# Designing a Minibinder Against a DM2 Domain

A lone tryptophan sits on a helix of the target, a DM2 domain-containing protein from asterids, offering a broad ring for packing and an NH for hydrogen bonding. The site around it mixes nonpolar side chains with lysines. Our binder is a helical miniprotein of 82 residues.

Target sequence: MLPQRMKKVMTDNPKTLANLIDLVNLPSTLREFMGQSQTSRLGCFKRVWSYIKENNLQDPNNKNLVNCDEKLKSILLGKTRVELTELPTLIKLHFPKQPR

Starting binder: SSREELIEAIRAILEVLTRVRQAKSEEEAERVVEEVMRKYEGEVSEEARELLREILEDPEFVEIFFSDYEDELKELLRELLQ

Backbone model:
Amino acid sequence: MLPQRMKKVMTDNPKTLANLIDLVNLPSTLREFMGQSQTSRLGCFKRVWSYIKENNLQDPNNKNLVNCDEKLKSILLGKTRVELTELPTLIKLHFPKQPR
Amino acid sequence: SSREELIEAIRAILEVLTRVRQAKSEEEAERVVEEVMRKYEGEVSEEARELLREILEDPEFVEIFFSDYEDELKELLRELLQ
Repeated sequence: MLPQRMKKVMTDNPKTLANLIDLVNLPSTLREFMGQSQTSRLGCFKRVWSYIKENNLQDPNNKNLVNCDEKLKSILLGKTRVELTELPTLIKLHFPKQPR
Repeated sequence: SSREELIEAIRAILEVLTRVRQAKSEEEAERVVEEVMRKYEGEVSEEARELLREILEDPEFVEIFFSDYEDELKELLRELLQ
């Protein structure tokens, strides 16, 4: 989590980085996956990334593809396979859109 | 100050993004991250350094999750430098 002073500067000029680190309440499906009631977008990206690596979910013949298990499918629109480049978009769907 | 620390953090993220895209091996990408972390560690507080480490520790993570943010980070940096 960013220091309190950096958080203050960022909220005076709201931008993408602030949106990454602010803690937000999680919807129920993401909450169950995360085991927490709140996380940041960055925290969620990191947790999903770690989950994929820890469970060896990348396709052994194509490292750009993820073969989702049941838990990961529950937060990725039920998709059984996704490209790595789809992950940020699919995860962001759980978070409210921040005004610019 | 917090503003100056934010400026340096954004510069570090953008440098990793740029150089990791150009890296020709996983080993080169990891070296880029180590170099950038060393370069910016003295420019920021311990708290900012911990955040940068969390973001930048894995070059593949940076490339996948921060590529879409590049233009927005550049714009934020420009605004902060005014």

Every structure here is a model, and every effect on binding is predicted from such models rather than measured. Each mutant carries one or more substitutions in the binder and is compared with the reference, the best design so far, which changes only when a mutant improves on it.

## Helix 4 and the target's nonpolar surface

Binder Phe65, on helix 4, lies against the target's Phe45, Trp49, Leu87, Pro88 and Ile91. What happens when F65Y adds a hydroxyl to its ring?

Prediction: Affinity is lower. Tyr65 rests against target Leu20, Leu42 and Phe45, while binder Phe66 loses both of those leucines. A hydroxyl is costly to bury without a partner, which probably drives the ring from its original seat.

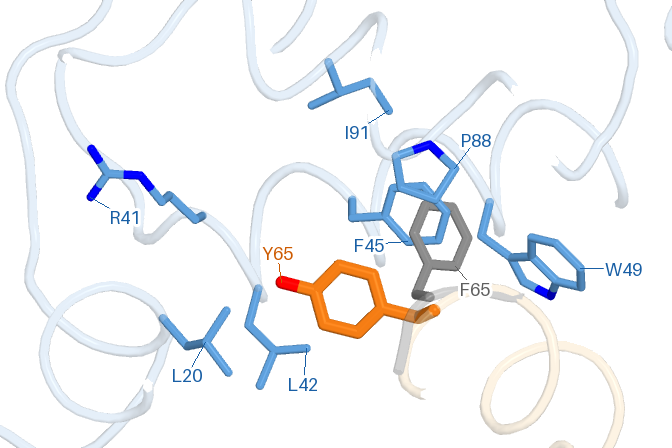
F65Y, with the old side chain in gray, the new one in orange, and target residues including Leu20, Phe45 and Trp49 in blue. Throughout, dashed lines are the polar contacts of just the one model drawn; the discussion ignores those that don't recur across predictions.

One turn along, binder Tyr69 touches target Thr16 and Leu20. How does Y69V, with its small, branched side chain, fare?

Prediction: This mutant has lower computed affinity. Val69 makes no lasting contact, the binder shifts, and its Phe65 and Phe66 lose target Trp49 and Leu20, respectively. Valine seems too short to span the gap.

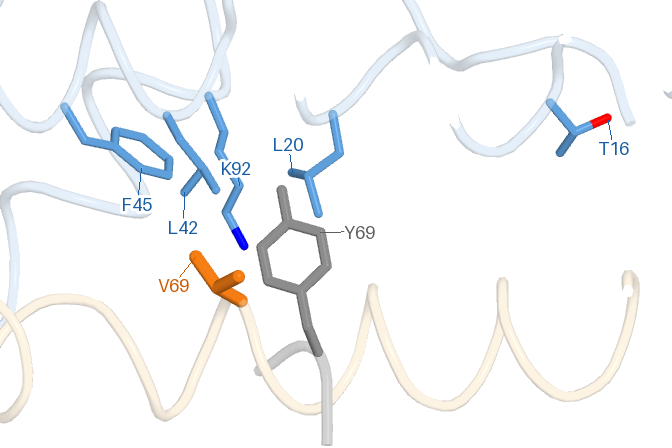
Y69V beside target Thr16, Leu20 and Phe45.

Binder Leu76 only grazes target Lys15. What comes of placing a polar amide there with L76Q?

Prediction: Affinity is higher, and L76Q enters the reference. Gln76 packs against target Lys15, and binder Leu73 gains contact with target Thr16. A flexible, polar side chain plausibly suits this polar stretch better than leucine does.

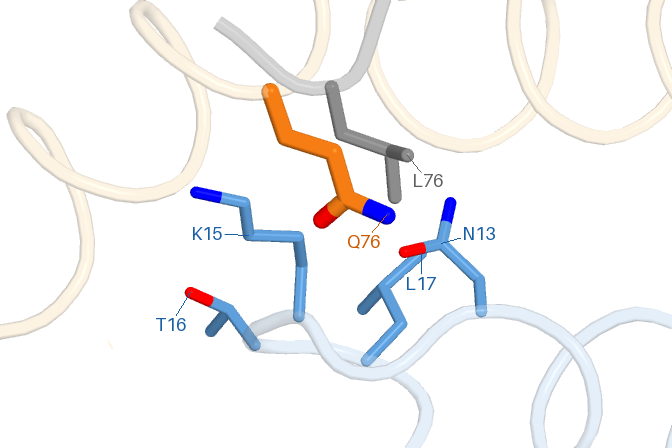
L76Q with target Asn13, Lys15, Thr16 and Leu17.

## Along the flanks of helices 3 and 4

In the current reference, binder Glu47 on helix 3 has no stable partner on the target. Does removing its side chain with E47G matter?

Prediction: The modelled affinity is lower. Gly47 has no stable partner either, so contacts do not explain the loss. Glycine's flexibility may destabilize the helix.

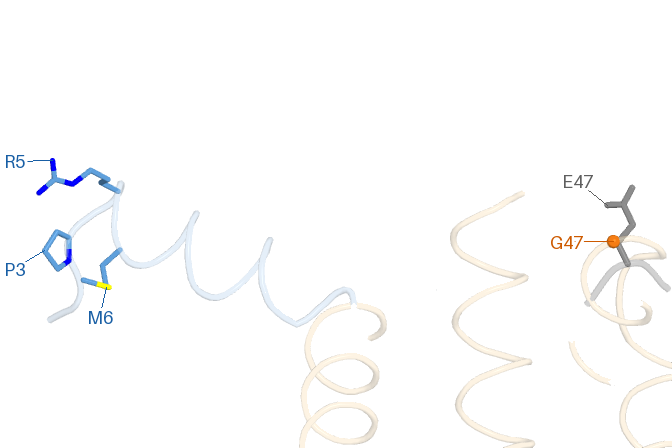
E47G with target Pro3, Arg5 and Met6.

Binder Asp68 brushes target Thr85 and Thr89. What does the imidazole ring of D68H do here?

Prediction: Affinity is about the same, so Asp68 stays. His68 packs against target Pro88 and Lys92 and hydrogen-bonds to that lysine, but binder Glu72 loses a hydrogen bond to target Thr16. The gain and the loss may cancel.

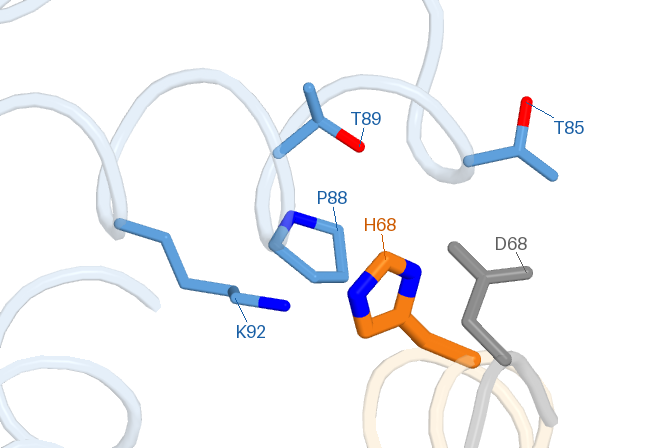
D68H among target Thr85, Pro88, Thr89 and Lys92.

Binder Glu60 leans on the target's tryptophan, Trp49. What if E60W meets it with a second tryptophan?

Prediction: Affinity comes out lower. Trp60 touches target Trp49 and Leu84, while the hydrogen bond from binder Glu72 to target Thr16 disappears. Fitting so bulky a ring may cost more than the added packing returns.

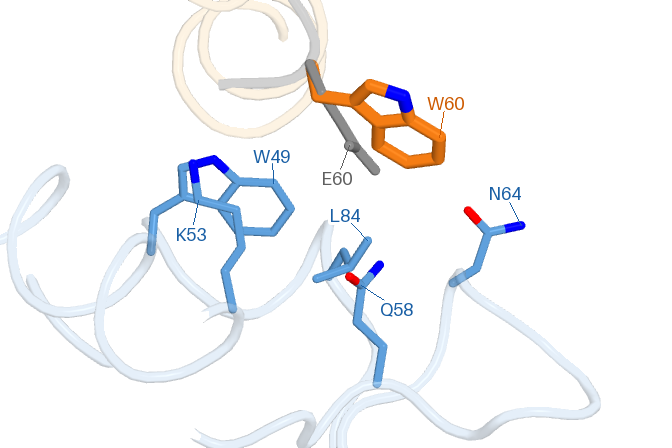
E60W near target Trp49, Lys53 and Leu84.

Binder Leu73 rests on target Thr16, whereas binder Glu75 makes no consistent contact. What follows when L73V+E75A shortens both?

Prediction: The expected affinity is far lower. Val73 merely skims target Asn13, and Ala75 finds no partner. The binder moves, breaking the salt bridge from its Glu57 to target Lys46. Lost leucine packing is a plausible cause, but the two substitutions cannot be separated here.

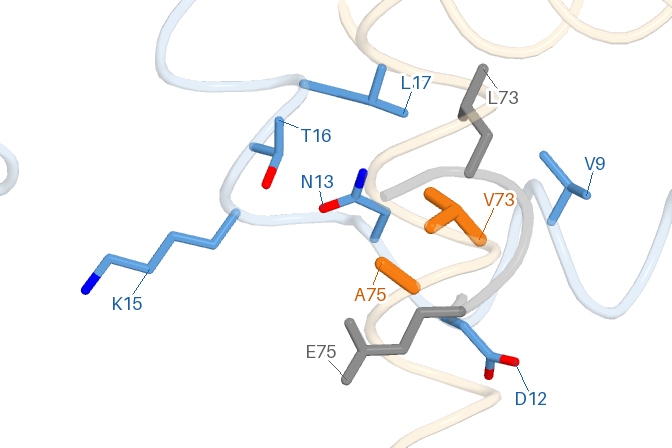
L73V+E75A with target Asn13, Lys15 and Thr16.

Back on helix 3, binder Leu51 makes only glancing contact with target Leu42. How does the small, polar serine of L51S compare?

Prediction: Serine gives lower affinity. It holds no contact of its own, and binder Glu54 stops packing against target Lys46. The leucine may help position its neighbors even when its direct contact is light.

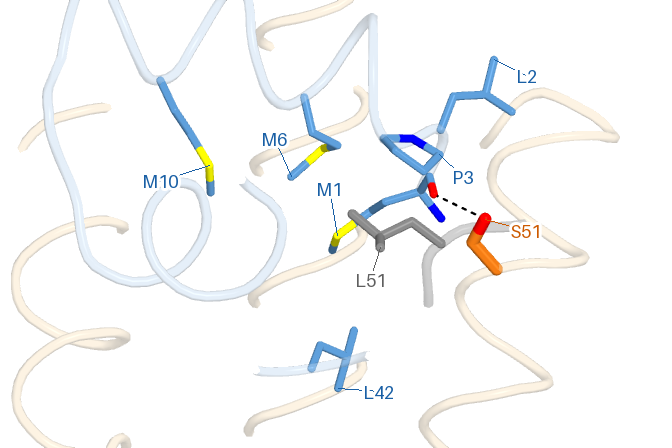
L51S with target Leu2, Met6, Met10 and Leu42.

## The binder's ends and the target's loop

Binder Glu79 forms a salt bridge with Lys15, in a loop of the target. E79D keeps the charge but removes one methylene; what is the effect?

Prediction: Affinity is essentially unchanged, and the substitution is not kept. Asp79 loses the salt bridge and gains nothing in its place. That ion pair probably contributes little, as is common where water competes for the charges.

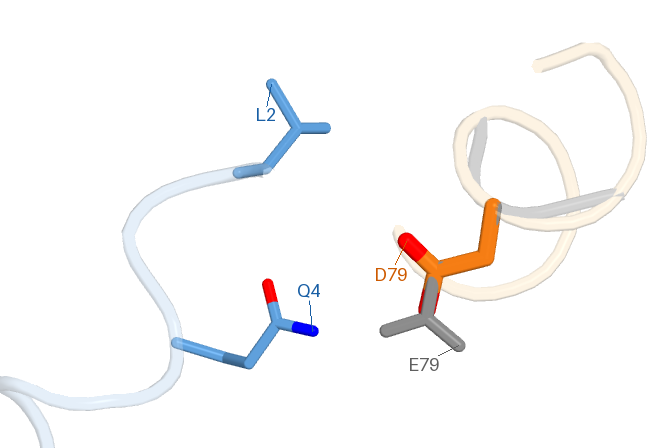
E79D, with the old binder laid onto the new pose and target Leu2 and Gln4 drawn.

Neither Ser2 nor Glu75 of the binder keeps a regular hold on the target. What should we expect from S2T+E75D?

Prediction: The computed affinity stays level, and the reference stands. Thr2 and Asp75 likewise make no persistent contact, consistent with mild changes outside the interface.

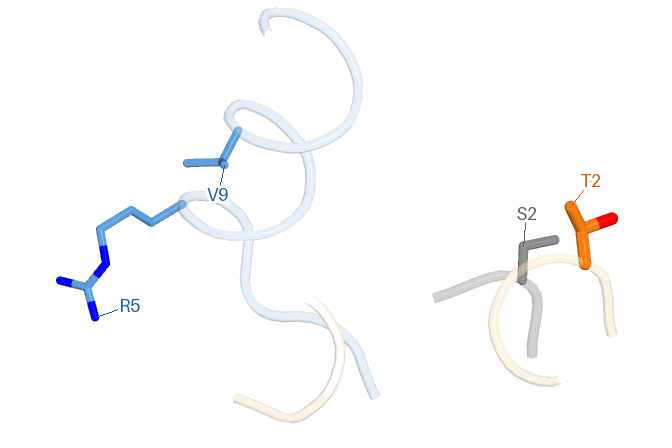
S2T with target Arg5 and Val9.

Return to binder Glu79 and its salt bridge to target Lys15. What happens when E79F exchanges the charge for an aromatic ring?

Prediction: Higher affinity results, and E79F joins L76Q in the reference. Phe79 lies against target Asp12, Asn13 and Pro14. Binder Gln76 gains packing with target Pro14 and Thr16, plus a hydrogen bond to the backbone of target Leu17. Binder Glu54 loses its packing on target Lys46, and binder Glu72 its hydrogen bond to target Thr16, but the closer fit at the loop apparently outweighs both.

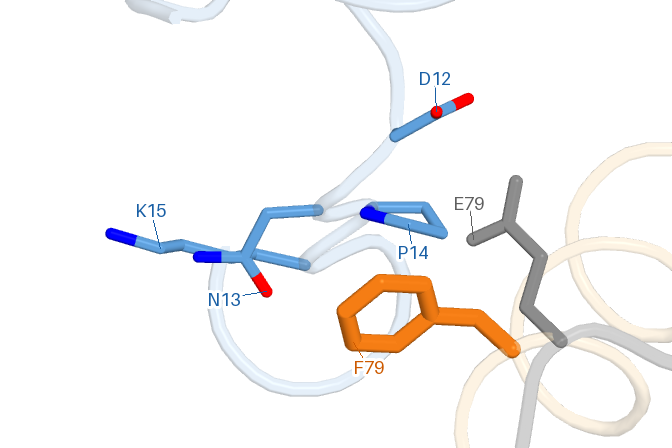
E79F beside target Asp12, Asn13, Pro14 and Lys15.

## From the target's helices out to its loop

Binder Ile55 contacts target Leu42, and binder Glu72 contacts target Thr16. How does the interface respond to I55T+E72H?

Prediction: Affinity is much lower. Thr55 only brushes target Leu42 and Lys46, and His72 scarcely reaches target Asp22. The binder shifts, bringing its Ile64 onto target Pro88 but taking its Leu51 off target Ile21. Target Lys46 also loses its hydrogen bond with binder Glu54 and its salt bridge with binder Glu57. Helix 3 appears to come loose, though either substitution could be responsible.

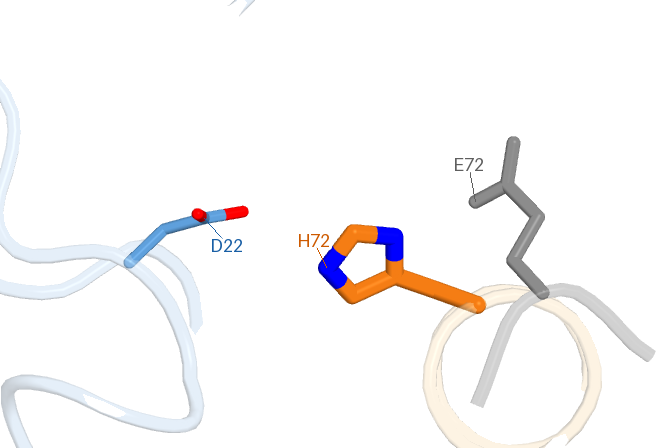
E72H and target Asp22, with the old binder laid onto the new pose.

Binder Tyr69 now touches target Thr16, Leu20 and Phe45. Y69Q offers a polar tip without a ring; where does that leave the design?

Prediction: This mutant's modelled affinity is far lower. Gln69 makes only faint contact with target Leu20 and Lys92, and binder Gln76 loses a hydrogen bond to the backbone of target Pro14. Together with the valine result, this suggests that the position needs the breadth and reach of a ring.

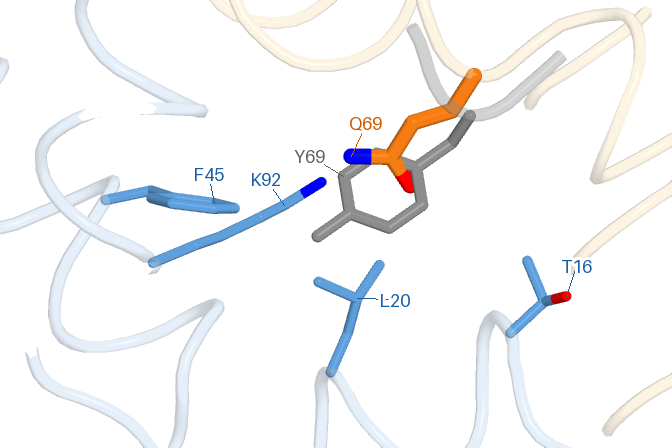
Y69Q among target Thr16, Leu20, Phe45 and Lys92.

Binder Glu60 still lies against target Trp49. What does a medium-sized nonpolar side chain, from E60L, bring?

Prediction: Affinity hardly moves, and Glu60 remains. Leu60 touches the same tryptophan, so the carbon chain of glutamate may already supply what packing is useful there.

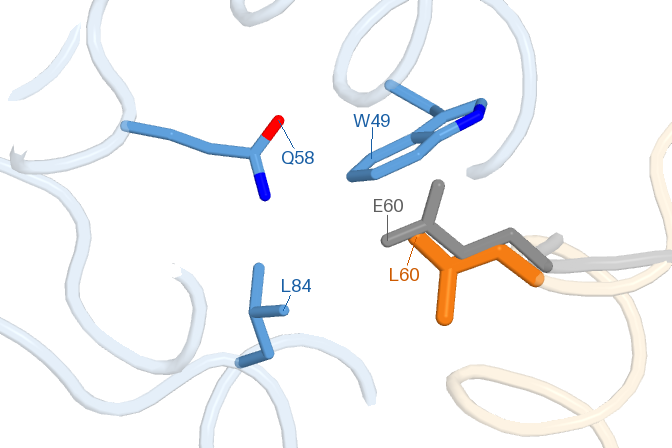
E60L near target Trp49, Gln58 and Leu84.

Binder Phe79 covers target Asp12, Asn13 and Pro14. What happens if F79L keeps the position nonpolar but makes it aliphatic?

Prediction: With leucine, affinity is lower. Leu79 contacts target Val9 instead, and binder Gln76 loses its packing on target Pro14 and its hydrogen bonds to the backbone of target Pro14 and Leu17. The flat ring probably seats this end of the helix in a way that nonpolar character alone does not.

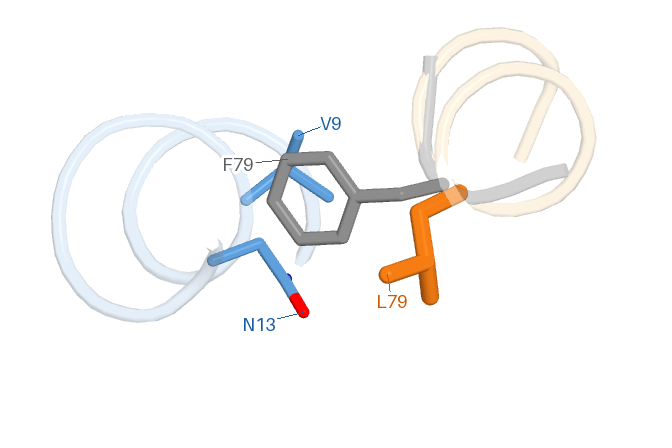
F79L with target Val9 and Asn13, the old binder laid onto the new pose.

## Helix 1 and the tryptophan's surroundings

Binder Val16 has no settled contact with the target, while binder Glu54 makes a backbone hydrogen bond with target Lys46. What does V16A+E54F do?

Prediction: The computed affinity is higher, and both substitutions pass into the reference. Phe54 keeps the backbone hydrogen bond and packs against target Leu42 and Lys46, while binder Phe65 gains contact with target Ile91. Ala16 has no settled contact. A ring lying along leucine and the carbon stem of lysine is a likely explanation, but neither substitution is tested alone.

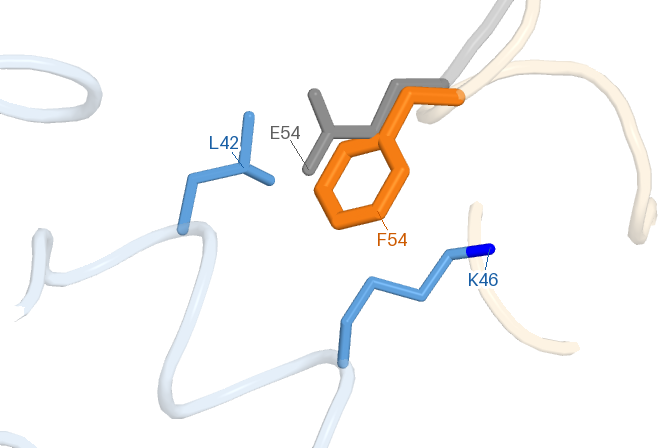
E54F beside target Leu42 and Lys46.

On helix 1, binder Ala9 just reaches target Leu17. How does enlarging it with A9V play out?

Prediction: There is no appreciable change in affinity, so Ala9 stays. Val9 packs against target Leu17, but binder Ile13 loses its contact with that residue. One contact seems simply to replace another.

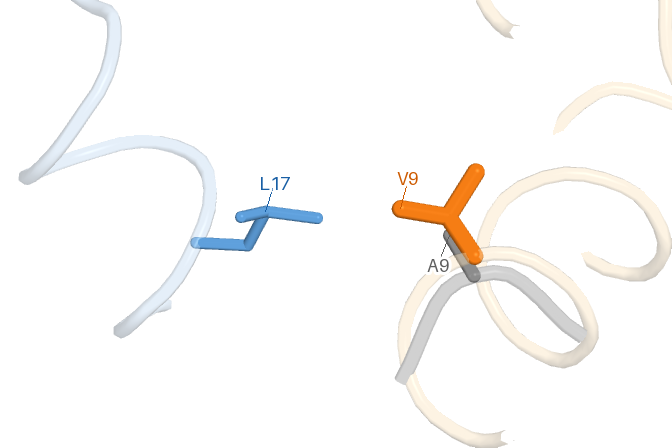
A9V beside target Leu17.

In the reference, binder Ile13 sits against target Leu17. What follows from I13K, which brings a longer, positively charged side chain?

Prediction: Affinity is far lower, and modelling finds no reliable arrangement of the complex, so new contacts cannot be read. A charge at this nonpolar contact could disturb the interface, the binder's own fold, or both.

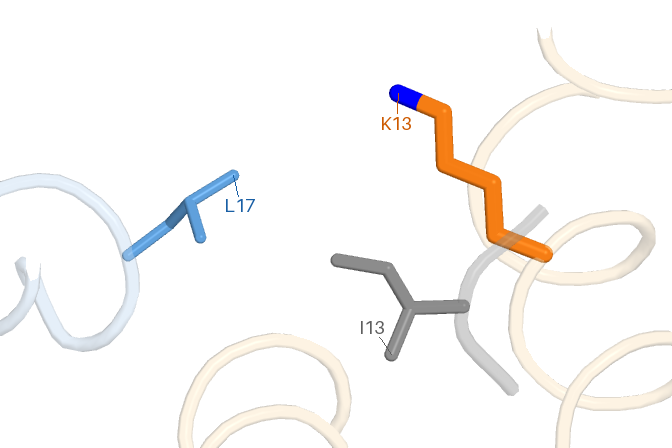
I13K and target Leu17, with the mutant laid onto the earlier design's pose.

Binder Glu60 touches target Trp49 and, in this reference, forms a salt bridge with target Lys53. What about E60M, which is flexible but uncharged?

Prediction: Affinity is much the same, and the substitution is left out. Met60 keeps the tryptophan contact without the salt bridge, and binder Ile64 gains packing on target Pro88. Glutamate, leucine and methionine fare alike while tryptophan fares worse, suggesting that size matters more than charge here.

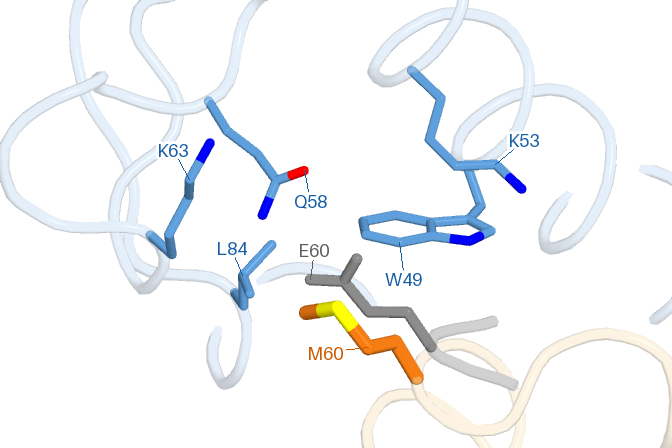
E60M near target Trp49, Lys53 and Leu84.

## The whole interface

The best design is V16A+E54F+L76Q+E79F. Its interface is modelled with confidence, and its predicted affinity is far higher than that of the starting binder.

Final binder: SSREELIEAIRAILEALTRVRQAKSEEEAERVVEEVMRKYEGEVSEEARELLRFILEDPEFVEIFFSDYEDELKEQLRFLLQ

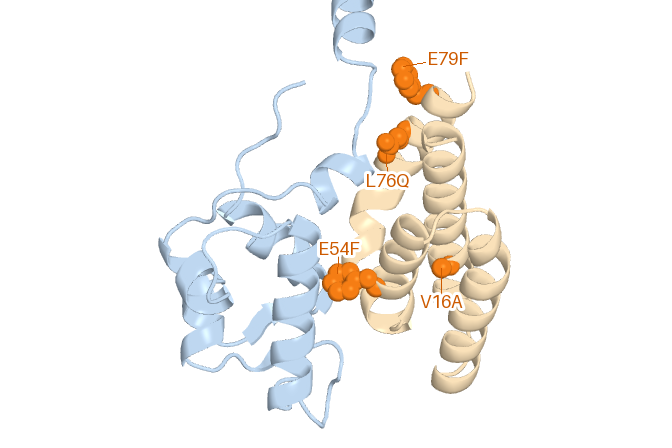
The final complex, with the target pale blue, the binder pale orange, and the side chains that differ from the start as orange spheres.

What does this target want from a binder? The predictions favor an aromatic core on helix 4, where Phe61, Phe65, Phe66 and Tyr69 together cover target Leu20, Leu42, Phe45 and Trp49. Position 65 does better without a hydroxyl, and position 69 with its ring. The roles of Phe61 and Phe66 rest on modelled contacts alone.

At the target's loop, the predictions favor binder Gln76, whose amide can hydrogen-bond to the backbone, and a flat ring at position 79 against target Asp12, Asn13 and Pro14. On helix 3, they favor nonpolar Leu51 and, less certainly because they change only in paired substitutions, Phe54 and Ile55, facing target Ile21, Leu42 and Lys46. On helix 1, they favor nonpolar Ile13 against target Leu17.

The salt bridges from binder positions 60 and 79 appear dispensable, and added contacts do not always raise predicted affinity. The changes to avoid, by these predictions, are lysine at binder position 13, glycine at 47, tryptophan at 60, smaller side chains at 51 or 69, and the pairs L73V+E75A and I55T+E72H, each of which shifts the binder and breaks its salt bridge to target Lys46.